Student: Which surface of the target does the binder cover?

Tutor: A largely hydrophobic patch on a bacterial polymerase beta nucleotidyltransferase domain-containing protein, where strand edges lie beside a helix and the N-terminus. The structures and binding outcomes here are all predictions, with no measured affinities behind them.

Student: Here is the target: MKPVLKAYLFGSFARGQANDQSDIDILVELDYSQKIGLGFVQMQLDLEKILKTKVDLVSYDSLSKYIKPHVDSEKQLIYARQIG

And here is the starting nanobody: QVQLVESGGGLVQAGGSLRLSCAASGSTVIPLEAGWYRQAPGKQRELVATIRLGDITNYADSVKGRFTISRDNAKNTVYLQMNSLKPEDTAVYYCRHEYLAGLGSEAYWGQGTQVTVSS

Folding the sequences together gives this model.
């Protein structure tokens, strides 16, 4: 999780509405002062191993301004890098 | 450093109810899994109930229908509602939280709260 500042649960899992077909939606705030590269794919794979479920990984900067308020209203913090 | 503090234990007559609380301090991060375990004298610690992301719960067969796990993320607190208590529920109850950490996860335990059910 080196380039990750914070990670949040959002979507159906955050709302308590997940079913067997639901992916876990995870939002990450990234530290762009570090190399991201292929690390995004690896982060998704690592999270799937830890959480034992398919993960839909989304970076915060990729959200449109129209979607951000909806995500912000439901997101739940599940990771924060300890230096801050 | 997350610290877990259990409360709500005590002495209760069979058929009674107790509600245990596990408050987490030192972090605003919610756990991937929170749960309750218990250990009676001379026995191994056993799982009682867990709650995972998405409010997905799991219970030991011996407590199904009598105990309910829940959480309040705003208070960073996990609860165990224990109804229809039996003498065999007598144990020290421990909460456990598991948090996302680096490339894996880390578990934290509380110090325990005594539950004693008299006949």
């Amino acid at each position: 999780m080196k380039p990750v500042l914070k990670a949040y649960l959002f979507g159906s899992f955050a709302r308590g509405q997940a079913n067997d077909q639901s992916d876990i939606d995870i939002l990450v705030e990234l530290d762009y002062s570090q190399k991201i590269g292929l690390g995004f794919v690896q982060m998704q794979l690592d999270l799937e191993k830890i959480l034992k479920t398919k993960v839909d990984l989304v970076s915060y900067d990729s959200l449109s301004k129209y979607i951000k308020p909806h995500v912000d209203s439901e997101k739940q913090l599940i990771y924060a890098r300890q230096i801050g | 450093q997350v610290q877990l503090v259990e409360s709500g234990g005590g002495l209760v007559q069979a058929g009674g109810s107790l509600r245990l609380s596990c408050a987490a301090s030192g972090s605003t991060v919610i756990p991937l899994e929170a749960g309750w375990y218990r250990q009676a004298p001379g026995k191994q610690r056993e799982l009682v109930a867990t709650i995972r992301l998405g409010d997905i719960t799991n219970y030991a067969d011996s407590v199904k229908g009598r105990f309910t796990i829940s959480r309040d993320n705003a208070k960073n607190t996990v609860y165990l509602q224990m109804n229809s208590l039996k003498p065999e529920d007598t144990a020290v109850y421990y909460c456990r939280h598991e948090y996302l950490a680096g490339l894996g996860s880390e578990a934290y335990w509380g110090q325990g709260t005594q539950v004693t059910v008299s006949s």

Numbering runs sequentially along each chain, not by an antibody scheme. What touches what?

Tutor: In the binder's CDR1, V29 rests on target L77 and I78, I30 meets Q76 and forms a backbone hydrogen bond with L77, and L32 touches L51. From CDR2, L53 reaches target L9. From CDR3, L100 lies against target M1, L47, I50 and Y79.

Student: What happens with G102V, in CDR3?

Tutor: It is predicted to improve binding. The glycine only grazes target M1 and Y79, whereas the valine forms a backbone-to-backbone hydrogen bond with M1, although binder L100 loses touch with I50. Since the bond uses main-chain atoms, valine may help indirectly, by restricting a flexible loop to a suitable shape. This design becomes the current lead.

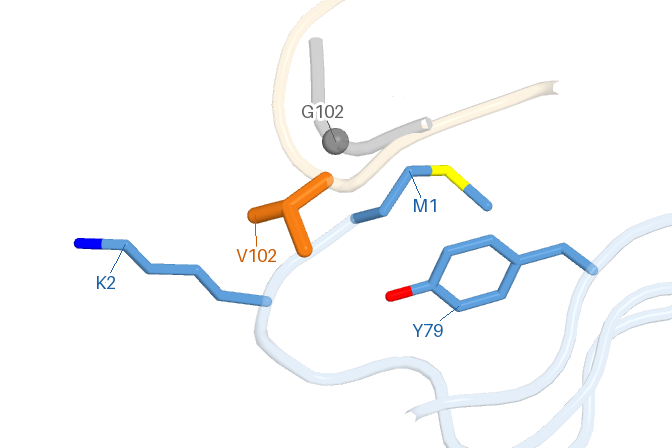
G102V near target M1, K2 and Y79, with the old side chain in gray, the new one in orange and target residues in blue. Each close-up shows one of several predicted models, with close polar atoms joined by dashes; the description keeps to bonds found in a majority of the models.

Student: And L100Y, on top of that?

Tutor: That comes out behind in the prediction. Leucine touches target M1, L47 and Y79. Tyrosine keeps the latter two, reaches M43, D46 and I50, and hydrogen-bonds to D46, while binder L32 and L53 gain contacts too. However, V102 loses its bond to M1. The larger ring probably shifts the loop, so a longer list of contacts need not mean a better fit.

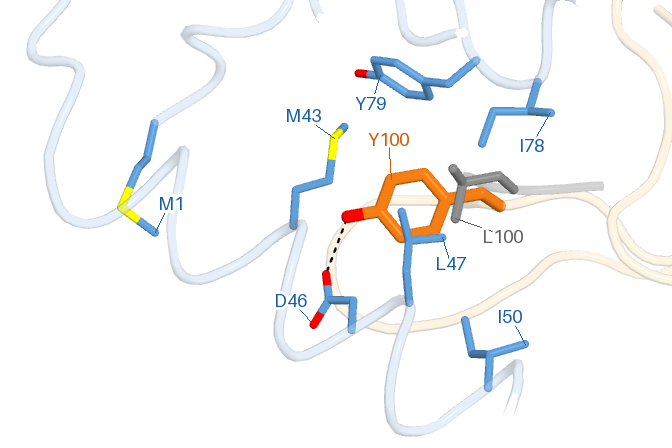
L100Y among target M1, M43, D46, L47, I50, I78 and Y79.

Student: What about V29L, in CDR1?

Tutor: Predicted binding is essentially unchanged. Either side chain lies along target L77, I78 and Y79, though with leucine the neighboring I30 slips off Q76. The extra carbon seems to find nothing new to cover, and the current lead keeps valine.

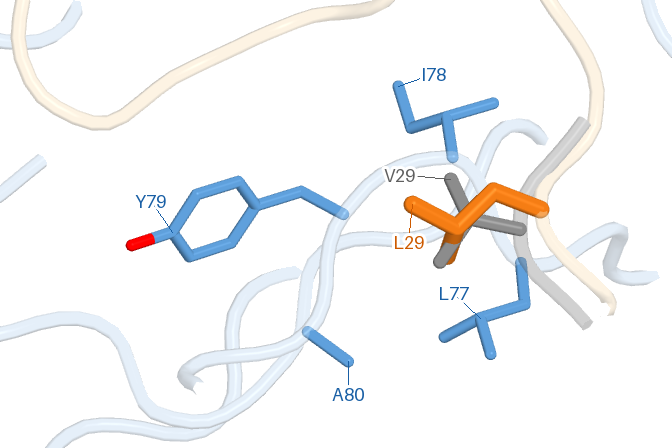
V29L beside target L77, I78, Y79 and A80.

Student: How does L32R fare?

Tutor: It is predicted to destabilize the complex. Arginine retains leucine's contact with target L51 and adds a hydrogen bond to the I50 backbone. Elsewhere, binder L53 and L100 gain I78 and V102 gains K2, but V29 loses Y79 and L100 loses M1. Placing a charge against this greasy stretch of helix plausibly costs more than the bond repays.

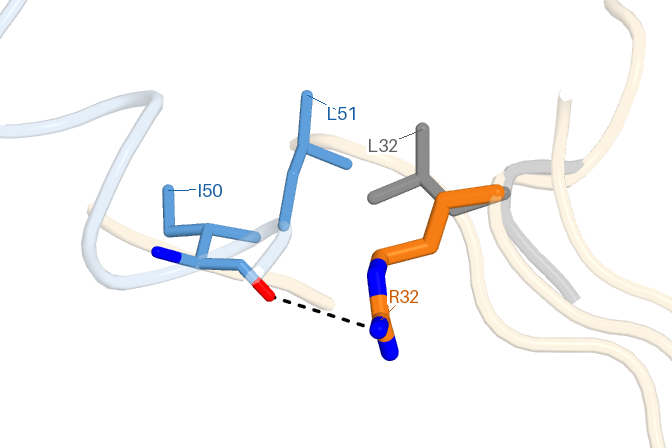
L32R next to target I50 and L51.

Student: What does I30T do?

Tutor: It is predicted to be harmless, though no improvement. Threonine gives up isoleucine's contacts with target Q76 and I78, and binder V29 loses Y79, but the backbone hydrogen bond to L77 survives. That suggests the main chain matters more here than the side chain. I30 stays.

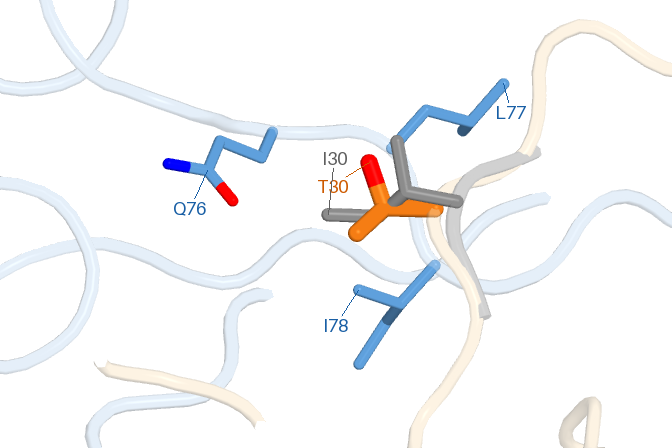
I30T alongside target Q76, L77 and I78.

Student: And L32G?

Tutor: This is a far poorer predicted binder. Leucine leans on target L51, but the glycine variant cannot be placed on the target with confidence, so its contacts are unknown. Removing the side chain presumably takes away hydrophobic support and may also loosen CDR1.

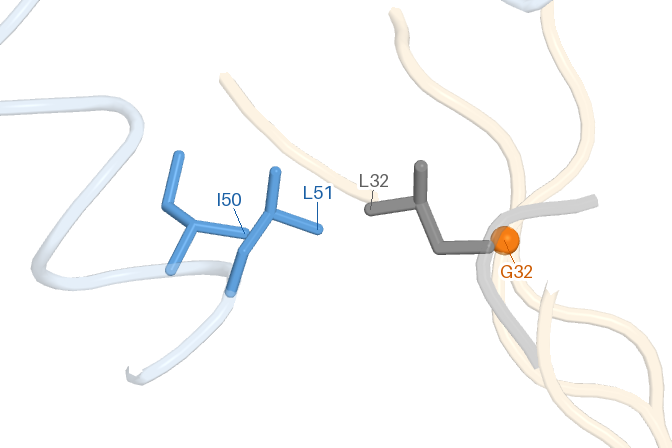
L32G near target I50 and L51, with the variant laid onto the earlier design's pose.

Student: Over in CDR2, what about I56L?

Tutor: The prediction comes out about level. In the current lead, isoleucine sits against target F13, and leucine does the same. They have the same size and similar hydrophobicity, so the aromatic ring seems indifferent to where the chain branches. The mutation is not carried forward.

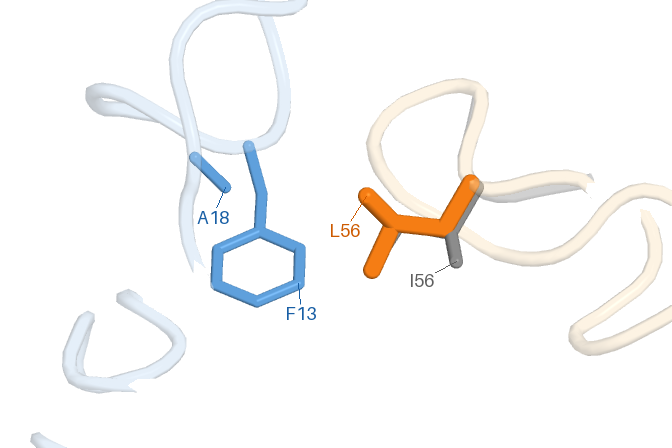
I56L with target F13 and A18.

Student: How about A101G, in CDR3?

Tutor: It makes no real difference to predicted binding. Alanine and glycine alike only brush target M1 and Y79. The methyl group apparently contributes little, even though it lies between L100 and V102, which both engage the target. The current lead retains alanine.

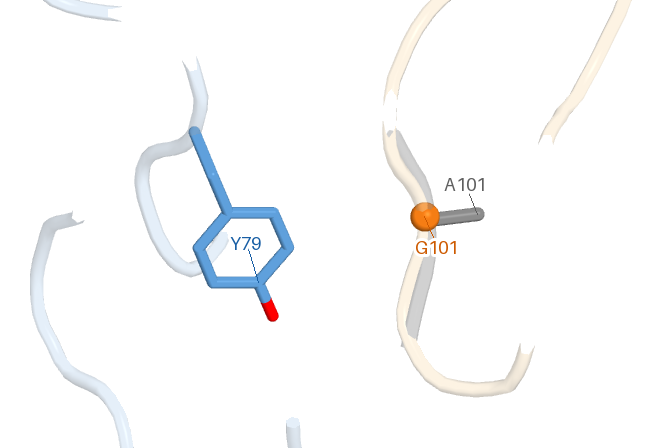
A101G near target Y79.

Student: What comes of L100V?

Tutor: It is predicted to impair binding. Of leucine's partners, target M1, L47 and Y79, valine holds only Y79, and a new contact between binder L53 and I78 does not make up for it. Valine looks too short to span the gap from strand to helix. Together with the tyrosine result, this suggests a site suited to leucine's size and shape.

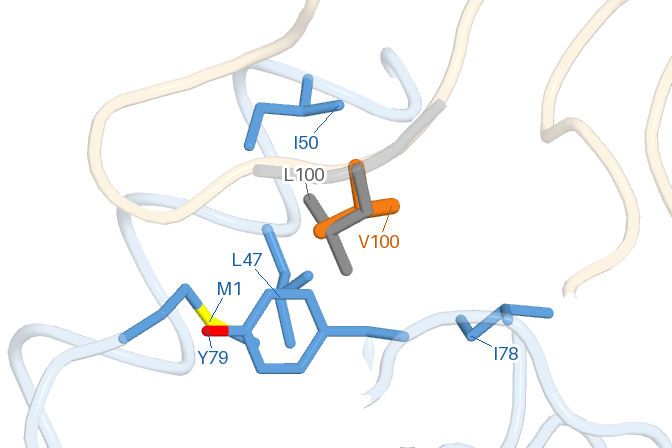
L100V among target M1, L47, I50, I78 and Y79.

Student: And G54W, in CDR2?

Tutor: That is predicted to be very harmful. Glycine makes only glancing contact with target L9, F13 and G16. Tryptophan presses against F13 and I24, while binder L53 gains I78 and L100 gains I50. Those added contacts don't explain the drop. Perhaps the loop has little room here, or needs a backbone shape that glycine adopts most easily.

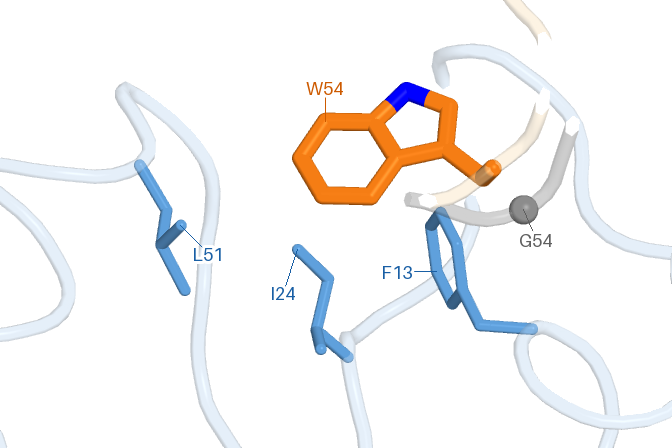
G54W with target F13, I24 and L51.

Student: What about I30M?

Tutor: It is neutral in the prediction, and the current lead stands. Methionine reproduces isoleucine's contacts with target Q76 and I78, along with the backbone bond to L77. As with threonine, that bond persists and the outcome holds steady, which fits a position tolerant of different side chains.

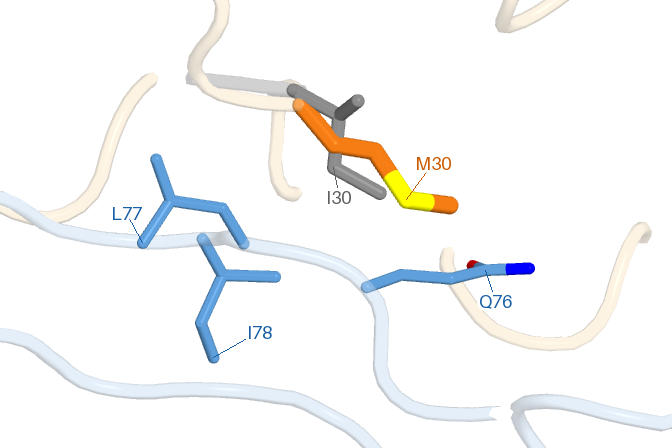
I30M alongside target Q76, L77 and I78.

Student: How does G104Y do, in CDR3?

Tutor: It comes out far behind in the prediction. Tyrosine, like the glycine it replaces, hardly reaches target I50, and the only gain is binder L100 touching that same residue. The contacts leave the loss unexplained. CDR3 may need glycine's flexibility here, but a single substitution cannot establish that.

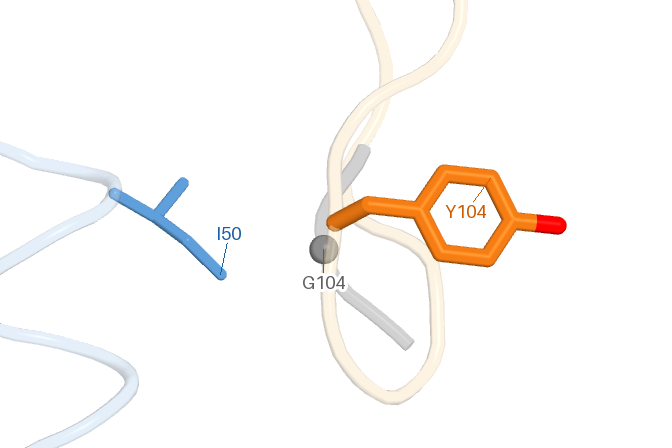
G104Y near target I50.

Student: And G54M?

Tutor: It is predicted to impair binding, though less severely than tryptophan. Methionine settles against target F13, which glycine merely skims, and binder L100 gains I50. Meanwhile the adjacent L53 loses target L9. Even a flexible side chain seems to disturb how CDR2 sits.

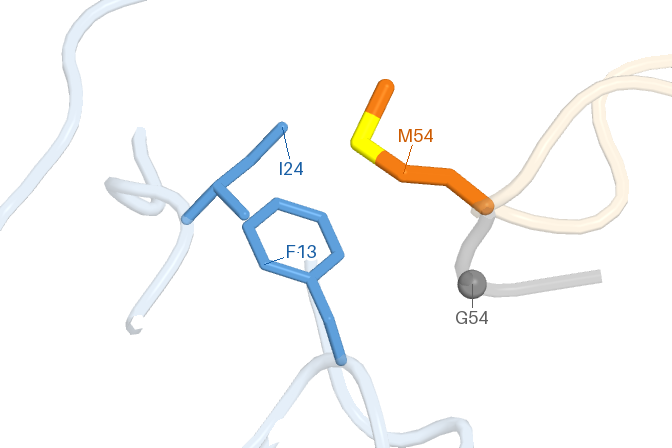
G54M beside target F13 and I24.

Student: What is the result of L32F?

Tutor: It is predicted to stabilize the complex. Leucine touches only target L51, while phenylalanine covers both I50 and L51. Binder L100 trades M1 for I50 and I78, and V102 adds contact with K2. A broad, uncharged ring probably suits this hydrophobic helix surface, consistent with the losses for arginine and glycine. The current lead now carries G102V/L32F.

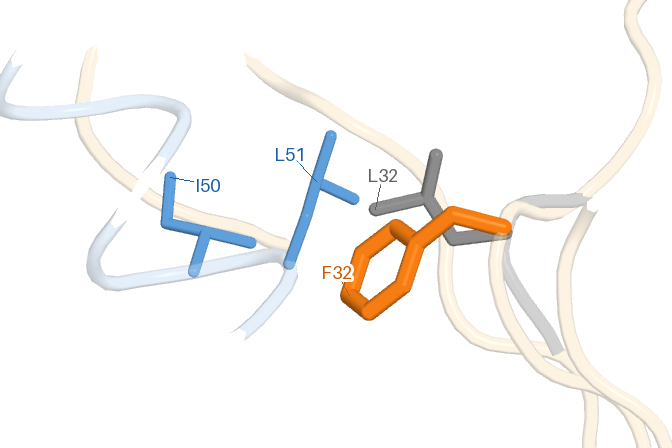
L32F against target I50 and L51.

Student: On that background, what does G54L do?

Tutor: It gives a poorer predicted binder. Glycine lies lightly against target F13 and G16, whereas leucine meets I24, as does the neighboring L53. In CDR1, I30 loses target Q76. The binder may be shifting to accommodate the side chain, at a cost the new hydrophobic contacts do not recover.

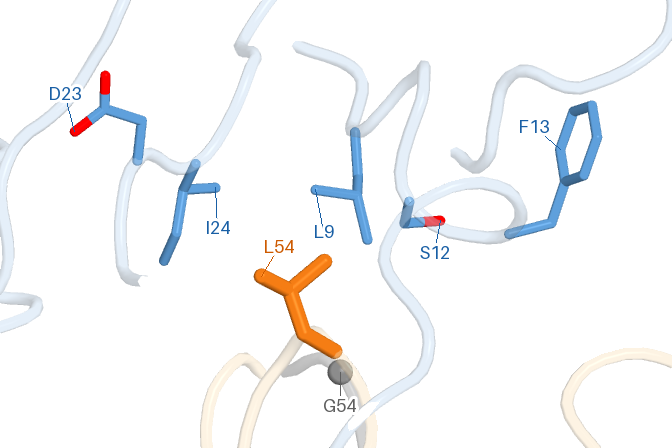
G54L among target L9, S12, F13, D23 and I24.

Student: And G54S?

Tutor: It is predicted to be harmful. Serine makes firmer contact with target F13 than glycine does. Binder L53 gains I78 and framework N73 comes against Q76, while I30 loses Q76. Because serine is small and polar, neither bulk nor hydrophobicity alone seems to account for the losses at this position. Backbone geometry is a plausible common cause.

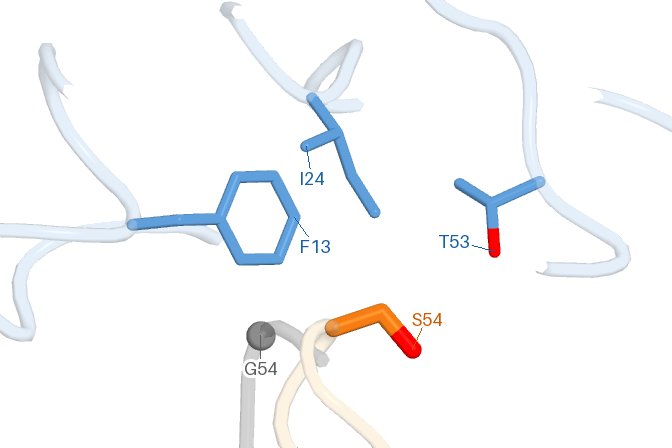
G54S with target F13, I24 and T53, the old binder laid onto the new pose.

Student: What about G54P?

Tutor: It is predicted to destabilize the complex severely. Proline contacts target F13 and I24 in place of glycine's light touch on F13 and G16. Binder L53 loses L9, and I30 exchanges Q76 for I78. Proline restricts the backbone more than any other residue, so this fits the idea that the loop needs glycine's conformational freedom.

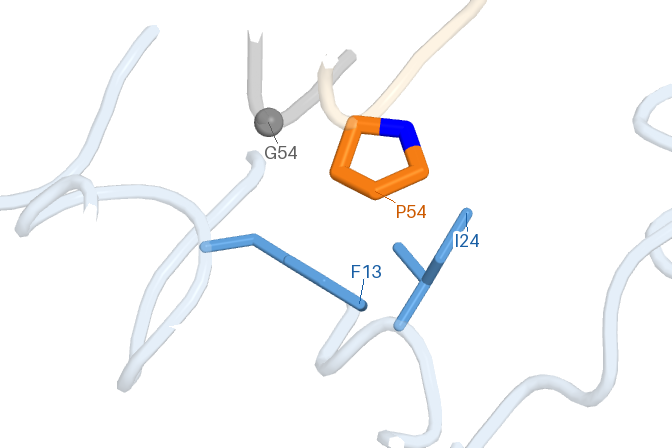
G54P beside target F13 and I24.

Student: Which design is best overall, then?

Tutor: The one with G102V/L32F, a better predicted binder than the starting nanobody, with a confidently modelled interface.

Its sequence is: QVQLVESGGGLVQAGGSLRLSCAASGSTVIPFEAGWYRQAPGKQRELVATIRLGDITNYADSVKGRFTISRDNAKNTVYLQMNSLKPEDTAVYYCRHEYLAVLGSEAYWGQGTQVTVSS

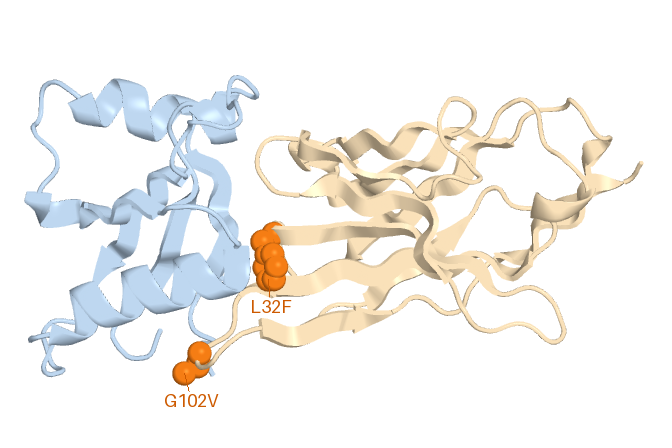
The whole final complex, with the target in pale blue, the binder in pale orange and the side chains that differ from the start as orange spheres.

Student: So what does this target want from a binder?

Tutor: The predictions favor well-fitted hydrophobic side chains, supported by backbone hydrogen bonds. On the binder, they favor phenylalanine at 32, covering target I50 and L51, and leucine at 100, bridging L47 and I50 on the helix to I78 and Y79 on the strand. Valine at 102 bonds to the M1 backbone and touches K2.

Binder position 30 supplies the backbone bond to target L77 and accepts isoleucine, threonine or methionine. Valine or leucine serves at 29, along L77 to Y79, and isoleucine or leucine at 56, against F13. Position 101 can be alanine or glycine. Binder L53 touches L9 and N73 hydrogen-bonds to Q76, but neither is varied, so their preferences are unknown.

The predictions argue against arginine or glycine at 32, tyrosine or valine at 100, and tyrosine at 104. They favor keeping glycine at 54, where every replacement tried comes out behind despite making new contacts with the target.